# Substitutions in an antibody Fv modelled against a Vibrio acyl-CoA synthetase

The target was an acyl-CoA synthetase from Vibrio, possibly a single domain of it: MKKVILLASLVMSASVFASTNTMTSHTSVYTDAYASKQQAYDAAFNLMDEMKAMNSAELKTALPIHENNVITPSVKIEDMSVSIDEFARSPGNIEYKAVLDVGYQYKFRESGNS

The starting Fv, numbered sequentially along each chain: VH: QVQLQQSGPRLVRPSQTLSLTCAISGDSIDSFVIKWNWIRQSPSRGLEWLGYTAYLRSWVNDYAVSVKSRITVNPDTSRNQFTLQLNSVTPEDTALYYCARQTPTLGFQYWGQGTLVTVSS VL: QSALTQPASVSGSPGQSITISCTGTSSDVKDGDYVSWYQQHPDKAPKVLLYYKFRRASGVSSRFSGSKSGNTASLTISGLQAEDQADYHCSSLTSNSQRVFGGGTKLTVL

This is the structural model for those sequences.
Amino acid sequence: MKKVILLASLVMSASVFASTNTMTSHTSVYTDAYASKQQAYDAAFNLMDEMKAMNSAELKTALPIHENNVITPSVKIEDMSVSIDEFARSPGNIEYKAVLDVGYQYKFRESGNS
Amino acid sequence: QVQLQQSGPRLVRPSQTLSLTCAISGDSIDSFVIKWNWIRQSPSRGLEWLGYTAYLRSWVNDYAVSVKSRITVNPDTSRNQFTLQLNSVTPEDTALYYCARQTPTLGFQYWGQGTLVTVSS
Amino acid sequence: QSALTQPASVSGSPGQSITISCTGTSSDVKDGDYVSWYQQHPDKAPKVLLYYKFRRASGVSSRFSGSKSGNTASLTISGLQAEDQADYHCSSLTSNSQRVFGGGTKLTVL
């Protein structure tokens, strides 16, 4: 059973305009820990391919987005990269966990426009 | 290797609820990106997508407009399975029902064995 | 009516090439790269042949290939063989992120 742990970092870039604001953000998607670095890379690149195949509606659901009035077609991935965390819980017991870093952008409408 | 095993009754009376179960082996129902679908097939309508459940940061569902008012697809994480409930059936719901595993890139790559459901009095 | 139009039937002789079309509106075929193709023999579940960007599923012969033009996707089977006799289905992702199927095409190998 493979679980994906989502951690999000938020860097806000908002346009103060009456109808539309832009958010730029990123998140980290972690693989399970593996005994081999290749298994961790394989898992992360598989996730990358699946995320590249998502449309805007799927991305809106899969990515951390906190606003209510999101313009769904605007949701897009800007970049992705894979890095490997190597760690050990005891001497000689080395494990690998991959990190897929996802940069994304979306637009939303301010509430209260009337 | 992923396998999908279907179960459920083959005969349902009109106005009752059709209920089917799809048990998953070789994968987890809460696997990220994976959509767990129900699809049916009849001579008059061919293959017809009905809906899915998926885990993408929370459980989400989507349903075909034609059945949206009558359908529910529910995950059961403890049994690693998902169900179809279709309320208020009519003879037009007679079909061969499949469950299928989908990803955005691979389409419907794994299918259950199919369950022929007849709706008649 | 099916959201995607396929010919009801096509036929060919062994060794020939045949093409099956799958056409919808722009809303029914959001992006032809997401058209997928399935082969179904009698009394069997459908089997995926082609998926995203016309990639072949594992174990599928290179005789099966895909293409797109506008709102039409095409499946081509070259070097037609007797076992290719089956029903063929296309599926597309709509602009509303739902999946729709074509009406199916019966291929007869003469």
């Amino acid at each position: 059973m493979k679980k994906v742990i989502l951690l999000a970092s938020l860097v806000m870039s908002a346009s103060v305009f009456a109808s539309t604001n832009t958010m730029t953000s990123h998140t980290s998607v972690y693989t399970d820990a593996y005994a081999s670095k290749q298994q961790a890379y394989d898992a992360a690149f598989n996730l990358m391919d699946e995320m590249k195949a998502m449309n805007s509606a799927e991305l809106k659901t899969a990515l951390p987005i906190h606003e209510n009035n999101v313009i769904t077609p605007s949701v897009k991935i800007e970049d992705m990269s894979v890095s490997i965390d190597e760690f050990a819980r005891s001497p000689g017991n080395i494990e690998y966990k991959a990190v897929l870093d996802v940069g994304y952008q979306y637009k939303f409408r301010e509430s209260g426009n009337s | 290797q992923v396998q999908l095993q279907q179960s459920g009754p083959r005969l349902v009376r009109p106005s009752q609820t059709l209920s089917l179960t799809c048990a998953i082996s070789g994968d987890s129902i809460d696997s990220f990106v994976i959509k767990w679908n129900w699809i049916r097939q009849s001579p008059s309508r061919g293959l017809e997508w009905l809906g899915y459940t998926a885990y993408l940061r929370s459980w989400v569902n989507d349903y075909a407009v034609s059945v949206k008012s009558r359908i529910t697809v529910n995950p059961d994480t403890s049994r690693n399975q998902f169900t179809l409930q279709l309320n208020s059936v009519t003879p037009e719901d007679t079909a061969l029902y499949y469950c299928a595993r989908q990803t955005p890139t691979l389409g419907f790559q794994y299918w259950g064995q199919g369950t022929l459901v007849t709706v008649s009095s | 009516q099916s959201a995607l139009t396929q010919p009801a039937s096509v036929s060919g002789s062994p060794g020939q090439s045949i093409t099956i079309s799958c056409t919808g509106t722009s809303s029914d075929v959001k992006d032809g790269d997401y058209v997928s193709w399935y082969q179904q023999h009698p009394d069997k579940a459908p089997k995926v042949l082609l998926y995203y960007k016309f990639r072949r599923a594992s174990g599928v012969s290179s005789r099966f290939s895909g293409s797109k033009s506008g709102n039409t996707a095409s499946l081509t089977i070259s070097g037609l063989q007797a076992e290719d006799q089956a029903d063929y289905h296309c599926s597309s992702l709509t602009s509303n992120s739902q999946r729709v199927f074509g009406g199916g095409t019966k291929l007869t190998v003469l």

All structures and effects were computed rather than measured, with each effect obtained by comparing the interface scores of predicted complexes.

## 1. VH R57Y

With VH R57Y, predicted affinity was far lower than for the starting design. Arg57, in CDR-H2, had rested against target Leu6 and the Ala62–Leu63–Pro64 stretch, where a helix gives way to a loop. The candidate could not be placed reliably on the target, so its contacts were unknown. A rigid ring may have been a poor substitute for arginine's long, flexible side chain.

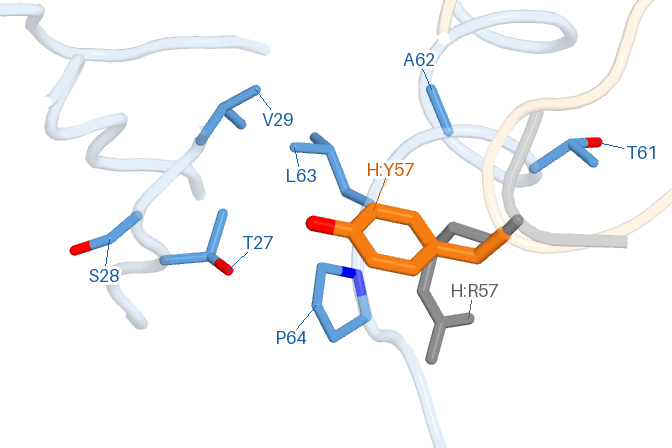
VH R57Y near target Thr27–Val29 and Thr61–Pro64, with the old side chain in gray, the new one in orange and target residues in blue. Here and below, any dashes link polar atoms that lie close in one sampled model; the discussion ignores those that don't recur across predictions.

## 2. VH T105H

The VH T105H candidate was less likely to bind than the starting design, by the model. Thr105, in CDR-H3, had lain against target Glu50 and hydrogen-bonded to it through both backbone and side chain. No dependable binding mode emerged for histidine, which probably could not reproduce the fit of a small hydroxyl-bearing residue against this helix.

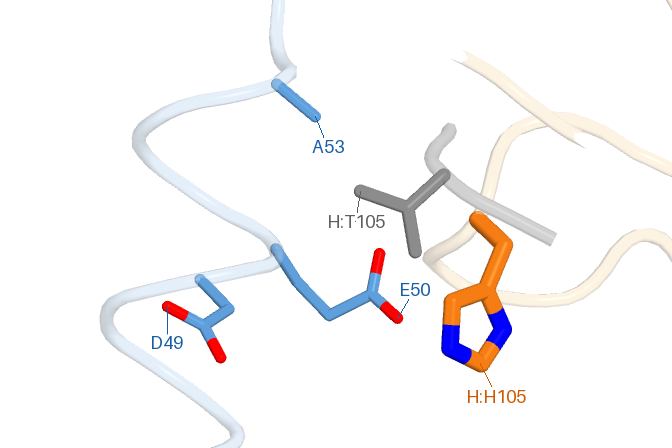
VH T105H overlaid on the earlier design's pose, beside target Asp49, Glu50 and Ala53.

## 3. VH R57K

VH R57K was predicted to destabilize the complex severely, and the starting design remained the running best. Lysine preserved the positive charge, yet the position of the Fv became uncertain. Charge alone therefore seemed insufficient, and arginine's reach and flat guanidinium group may have mattered for covering target Ala62, Leu63 and Pro64.

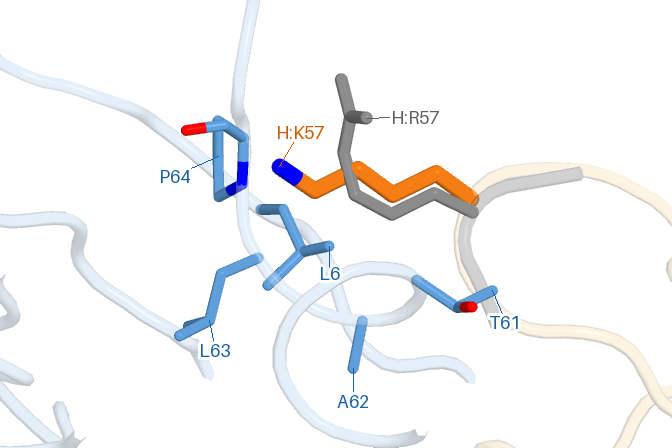
VH R57K overlaid on the earlier design's pose, with target Leu6 and Thr61–Pro64.

## 4. VH P104A

The predicted effect of VH P104A was positive, and this candidate became the running best. Pro104, in CDR-H3, had leaned on target Ala53, whereas Ala104 formed a backbone hydrogen bond to target Glu50. VH Phe32 also gained contact with target Met51. Proline has no amide hydrogen, so the substitution plausibly helped by supplying another donor for the glutamate's carboxylate.

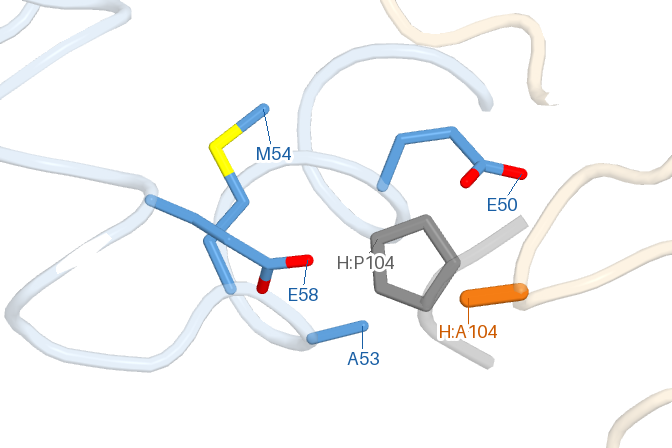
VH P104A with target Glu50, Ala53, Met54 and Glu58.

## 5. VH T103N

VH T103N was far inferior to the running best by the score. Thr103, in CDR-H3, had both hydrogen-bonded to target Glu50 and nestled against it, while Asn103 only grazed that residue. Asparagine can also donate hydrogen bonds, but its donor lies farther from the backbone, which presumably did not suit the geometry here.

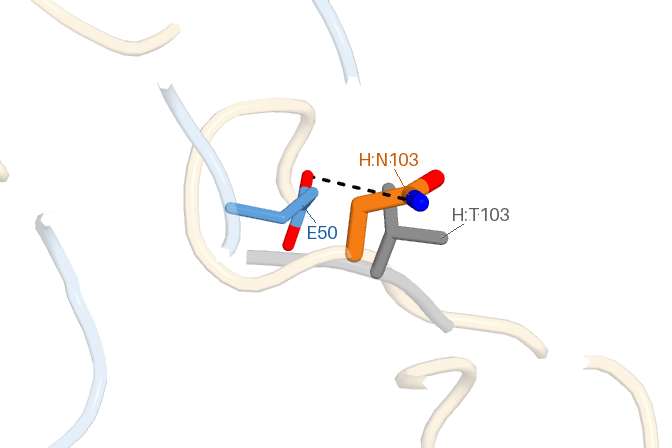
VH T103N beside target Glu50.

## 6. VH V60F

VH V60F was predicted to stabilize the complex and was carried forward with VH P104A. Val60, in CDR-H2, had reached only target Thr61, but Phe60 extended along the helix over Ala57, Glu58 and Thr61. The broader surface covered by the ring apparently outweighed the loss of a contact between VH Phe32 and target Ala62.

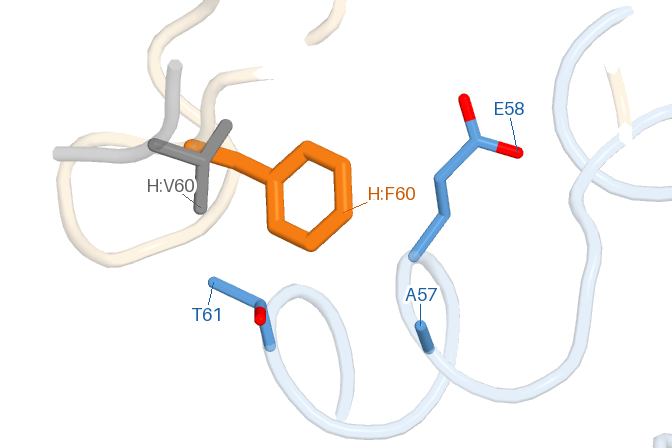
VH V60F with target Ala57, Glu58 and Thr61.

## 7. VL R55N

VL R55N left predicted affinity essentially unchanged and was not retained. Arg55, in CDR-L2, had formed a salt bridge with target Asp49, whereas Asn55 had no persistent partner on the target. Elsewhere, VH Thr103 regained its hydrogen bond to target Glu50, which the running best lacked, and VH Leu56 lost a main-chain hydrogen bond with target Ala62. These changes may have offset one another.

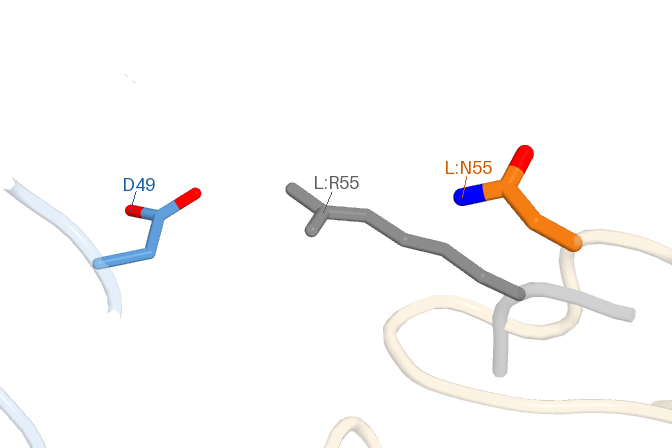
VL R55N beside target Asp49.

## 8. VL R55D

The predicted effect of VL R55D was neutral, so the running best stood. Asp55 made no lasting contact with the target, and the bond from VH Thr103 to target Glu50 again appeared. Tolerance of a charge reversal suggested that the salt bridge to target Asp49 contributed little overall, as is common for solvent-exposed ion pairs.

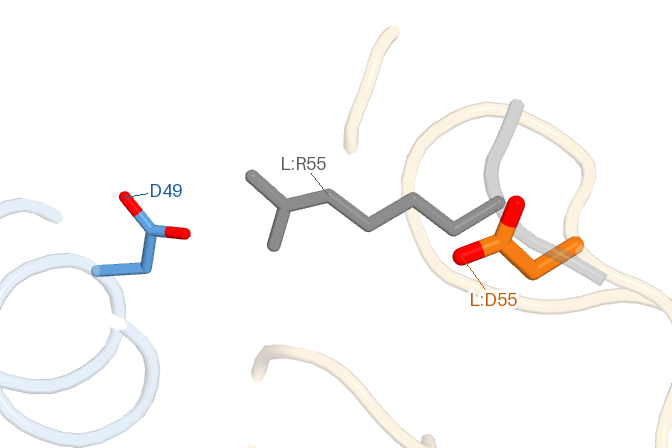
VL R55D beside target Asp49.

## 9. VL Y34I

Predicted affinity was lower with VL Y34I than for the running best. Tyr34, in CDR-L1, had covered target Ala53, but Ile34 did not consistently reach the target. The shorter, branched side chain was probably unable to span the distance to alanine's small methyl group.

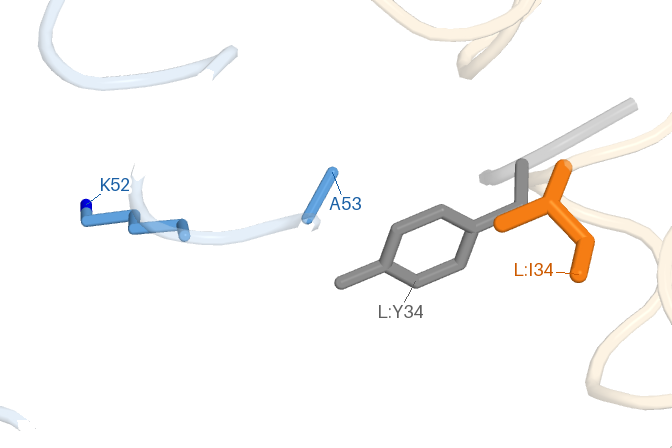
VL Y34I with target Lys52 and Ala53.

## 10. VL R55Y

VL R55Y was about level with the running best by the score and was set aside. Tyr55 found no stable contact in place of the salt bridge to target Asp49. As with asparagine, VH Thr103 gained its bond to target Glu50 while VH Leu56 lost its backbone bond with target Ala62. Amide, acidic and aromatic replacements had thus fared alike, implying that the position was permissive.

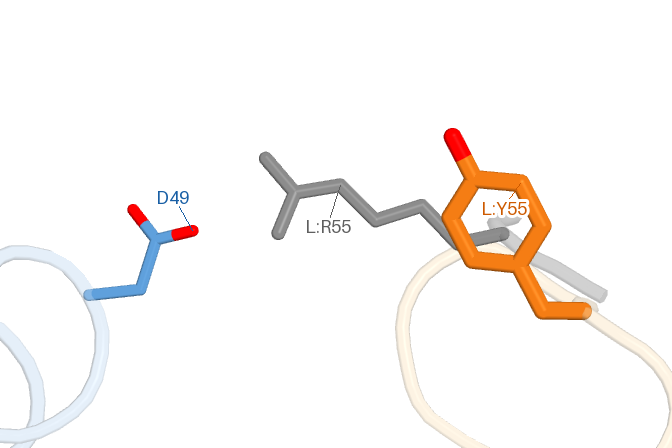
VL R55Y beside target Asp49.

## 11. VH F60N

By the model, VH F60N made the Fv far less likely to bind, and Phe60 was kept. The substitution removed the ring that had spanned target Ala57, Glu58 and Thr61, and the resulting complex was too uncertain to interpret. The order of phenylalanine, then valine, then asparagine was consistent with a need for nonpolar bulk at this position.

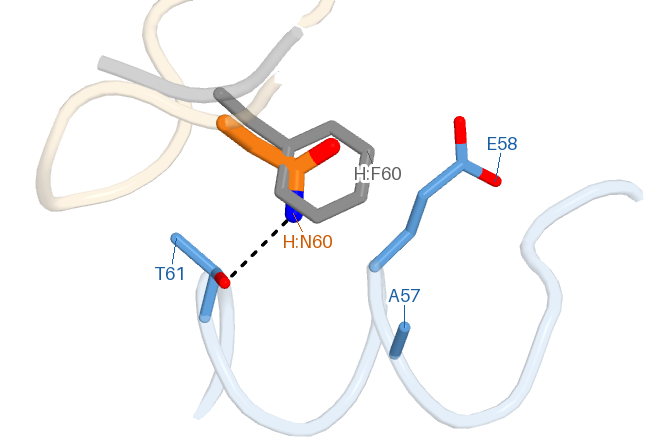
VH F60N with target Ala57, Glu58 and Thr61.

## 12. VH Q102G

Predicted affinity was higher with VH Q102G, which joined VH V60F/P104A in the running best. Gln102, in CDR-H3, had only brushed target Glu50, and Gly102 had no regular contact of its own. However, VH Thr103 recovered its hydrogen bond to Glu50, and both it and VH Thr105 settled against that residue. The salt bridge from VL Arg55 to target Asp49 was lost.

Glycine may have acted indirectly, giving the loop the room or flexibility to close around the glutamate. The recovered hydrogen bond was unlikely to be the whole explanation, since it had also appeared in the neutral VL Arg55 candidates.

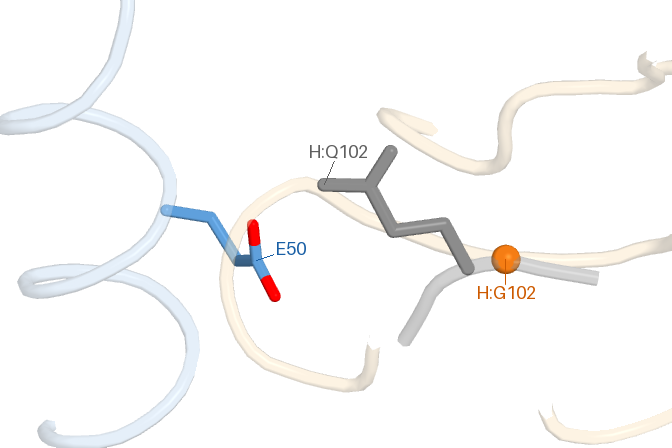
VH Q102G beside target Glu50.

## 13. VH T103V

VH T103V had a negative predicted effect and was not carried forward. Val103 stayed against target Glu50 but could not hydrogen-bond through its side chain. VL Ser97 also lost contact with target Asn55, while the salt bridge from VL Arg55 to target Asp49 returned. Because valine closely matches threonine in shape, the comparison pointed to the hydroxyl as the useful feature.

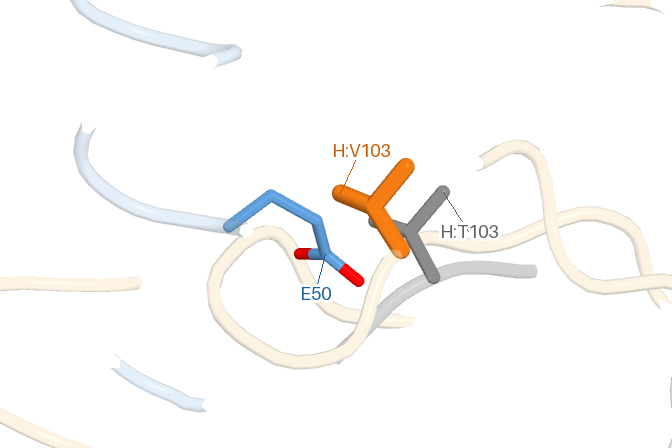
VH T103V beside target Glu50.

## 14. VH K35R

VH K35R was predicted neither to stabilize nor to destabilize the complex appreciably, and Lys35 was kept. Both residues formed a salt bridge from CDR-H1 to target Glu58, suggesting that either cation could serve. Elsewhere, VL Ser97 gained a hydrogen bond to the same glutamate, and VL Tyr34 lost contact with target Ala53.

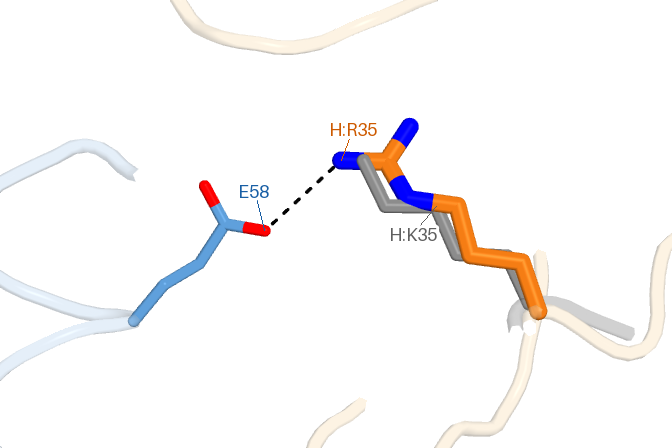
VH K35R beside target Glu58.

## 15. VL Y52N

The VL Y52N candidate was about as likely to bind as the running best, by the model, and was not adopted. Tyr52, in CDR-L2, had rested on target Asp49, which Asn52 scarcely reached. In CDR-L3, VL Asn96 lost its backbone hydrogen bond to target Asn55. VL Ser97 exchanged its packing against that asparagine for a hydrogen bond and lost its bond to the backbone of target Ala53. The contacts did not explain why these losses cost so little.

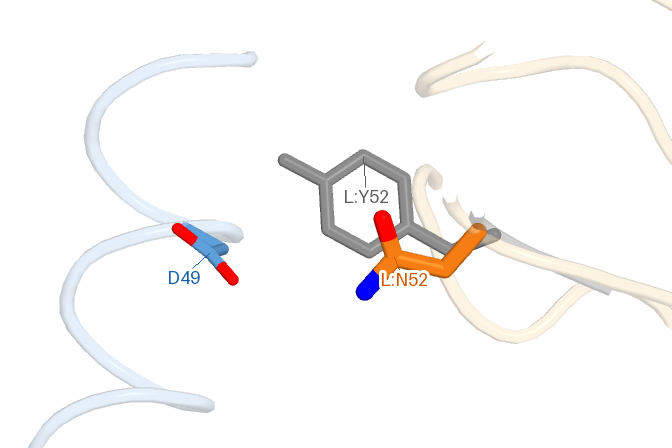
VL Y52N beside target Asp49.

## Final design and preferences of the target

The best design overall, VH V60F/Q102G/P104A with an unchanged VL, was far superior to the start by the score, and its interface was predicted with confidence.

Its sequence was: VH: QVQLQQSGPRLVRPSQTLSLTCAISGDSIDSFVIKWNWIRQSPSRGLEWLGYTAYLRSWFNDYAVSVKSRITVNPDTSRNQFTLQLNSVTPEDTALYYCARGTATLGFQYWGQGTLVTVSS VL: QSALTQPASVSGSPGQSITISCTGTSSDVKDGDYVSWYQQHPDKAPKVLLYYKFRRASGVSSRFSGSKSGNTASLTISGLQAEDQADYHCSSLTSNSQRVFGGGTKLTVL

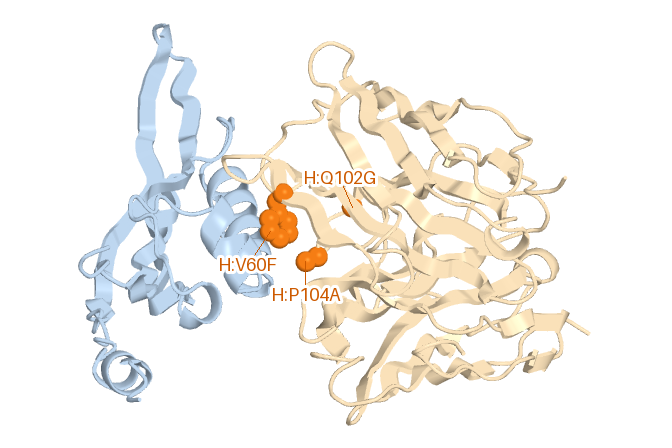
The whole final complex, with the target in pale blue, the Fv in pale orange and the side chains that differ from the start as orange spheres.

The predictions favored a CDR-H3 that surrounded target Glu50 with compact hydrogen-bond donors: threonines at VH 103 and 105, and an available backbone amide at VH 104, supplied by alanine. Glycine was preferred to glutamine at VH 102. Along target Ala57–Pro64, they favored a large nonpolar ring at VH 60 and arginine at VH 57, with either lysine or arginine at VH 35 opposite Glu58. Tyrosine was preferred at VL 34, within reach of target Ala53.

VH Phe32, Val33 and Leu56 added nonpolar contacts, and VH Tyr52 hydrogen-bonded to target Glu58, although none of these was varied. VL 52 and 55, facing target Asp49, tolerated the substitutions tried. The predictions argued against proline at VH 104, asparagine or valine at VH 103, histidine at VH 105, a small polar residue at VH 60, lysine or tyrosine at VH 57, and isoleucine at VL 34.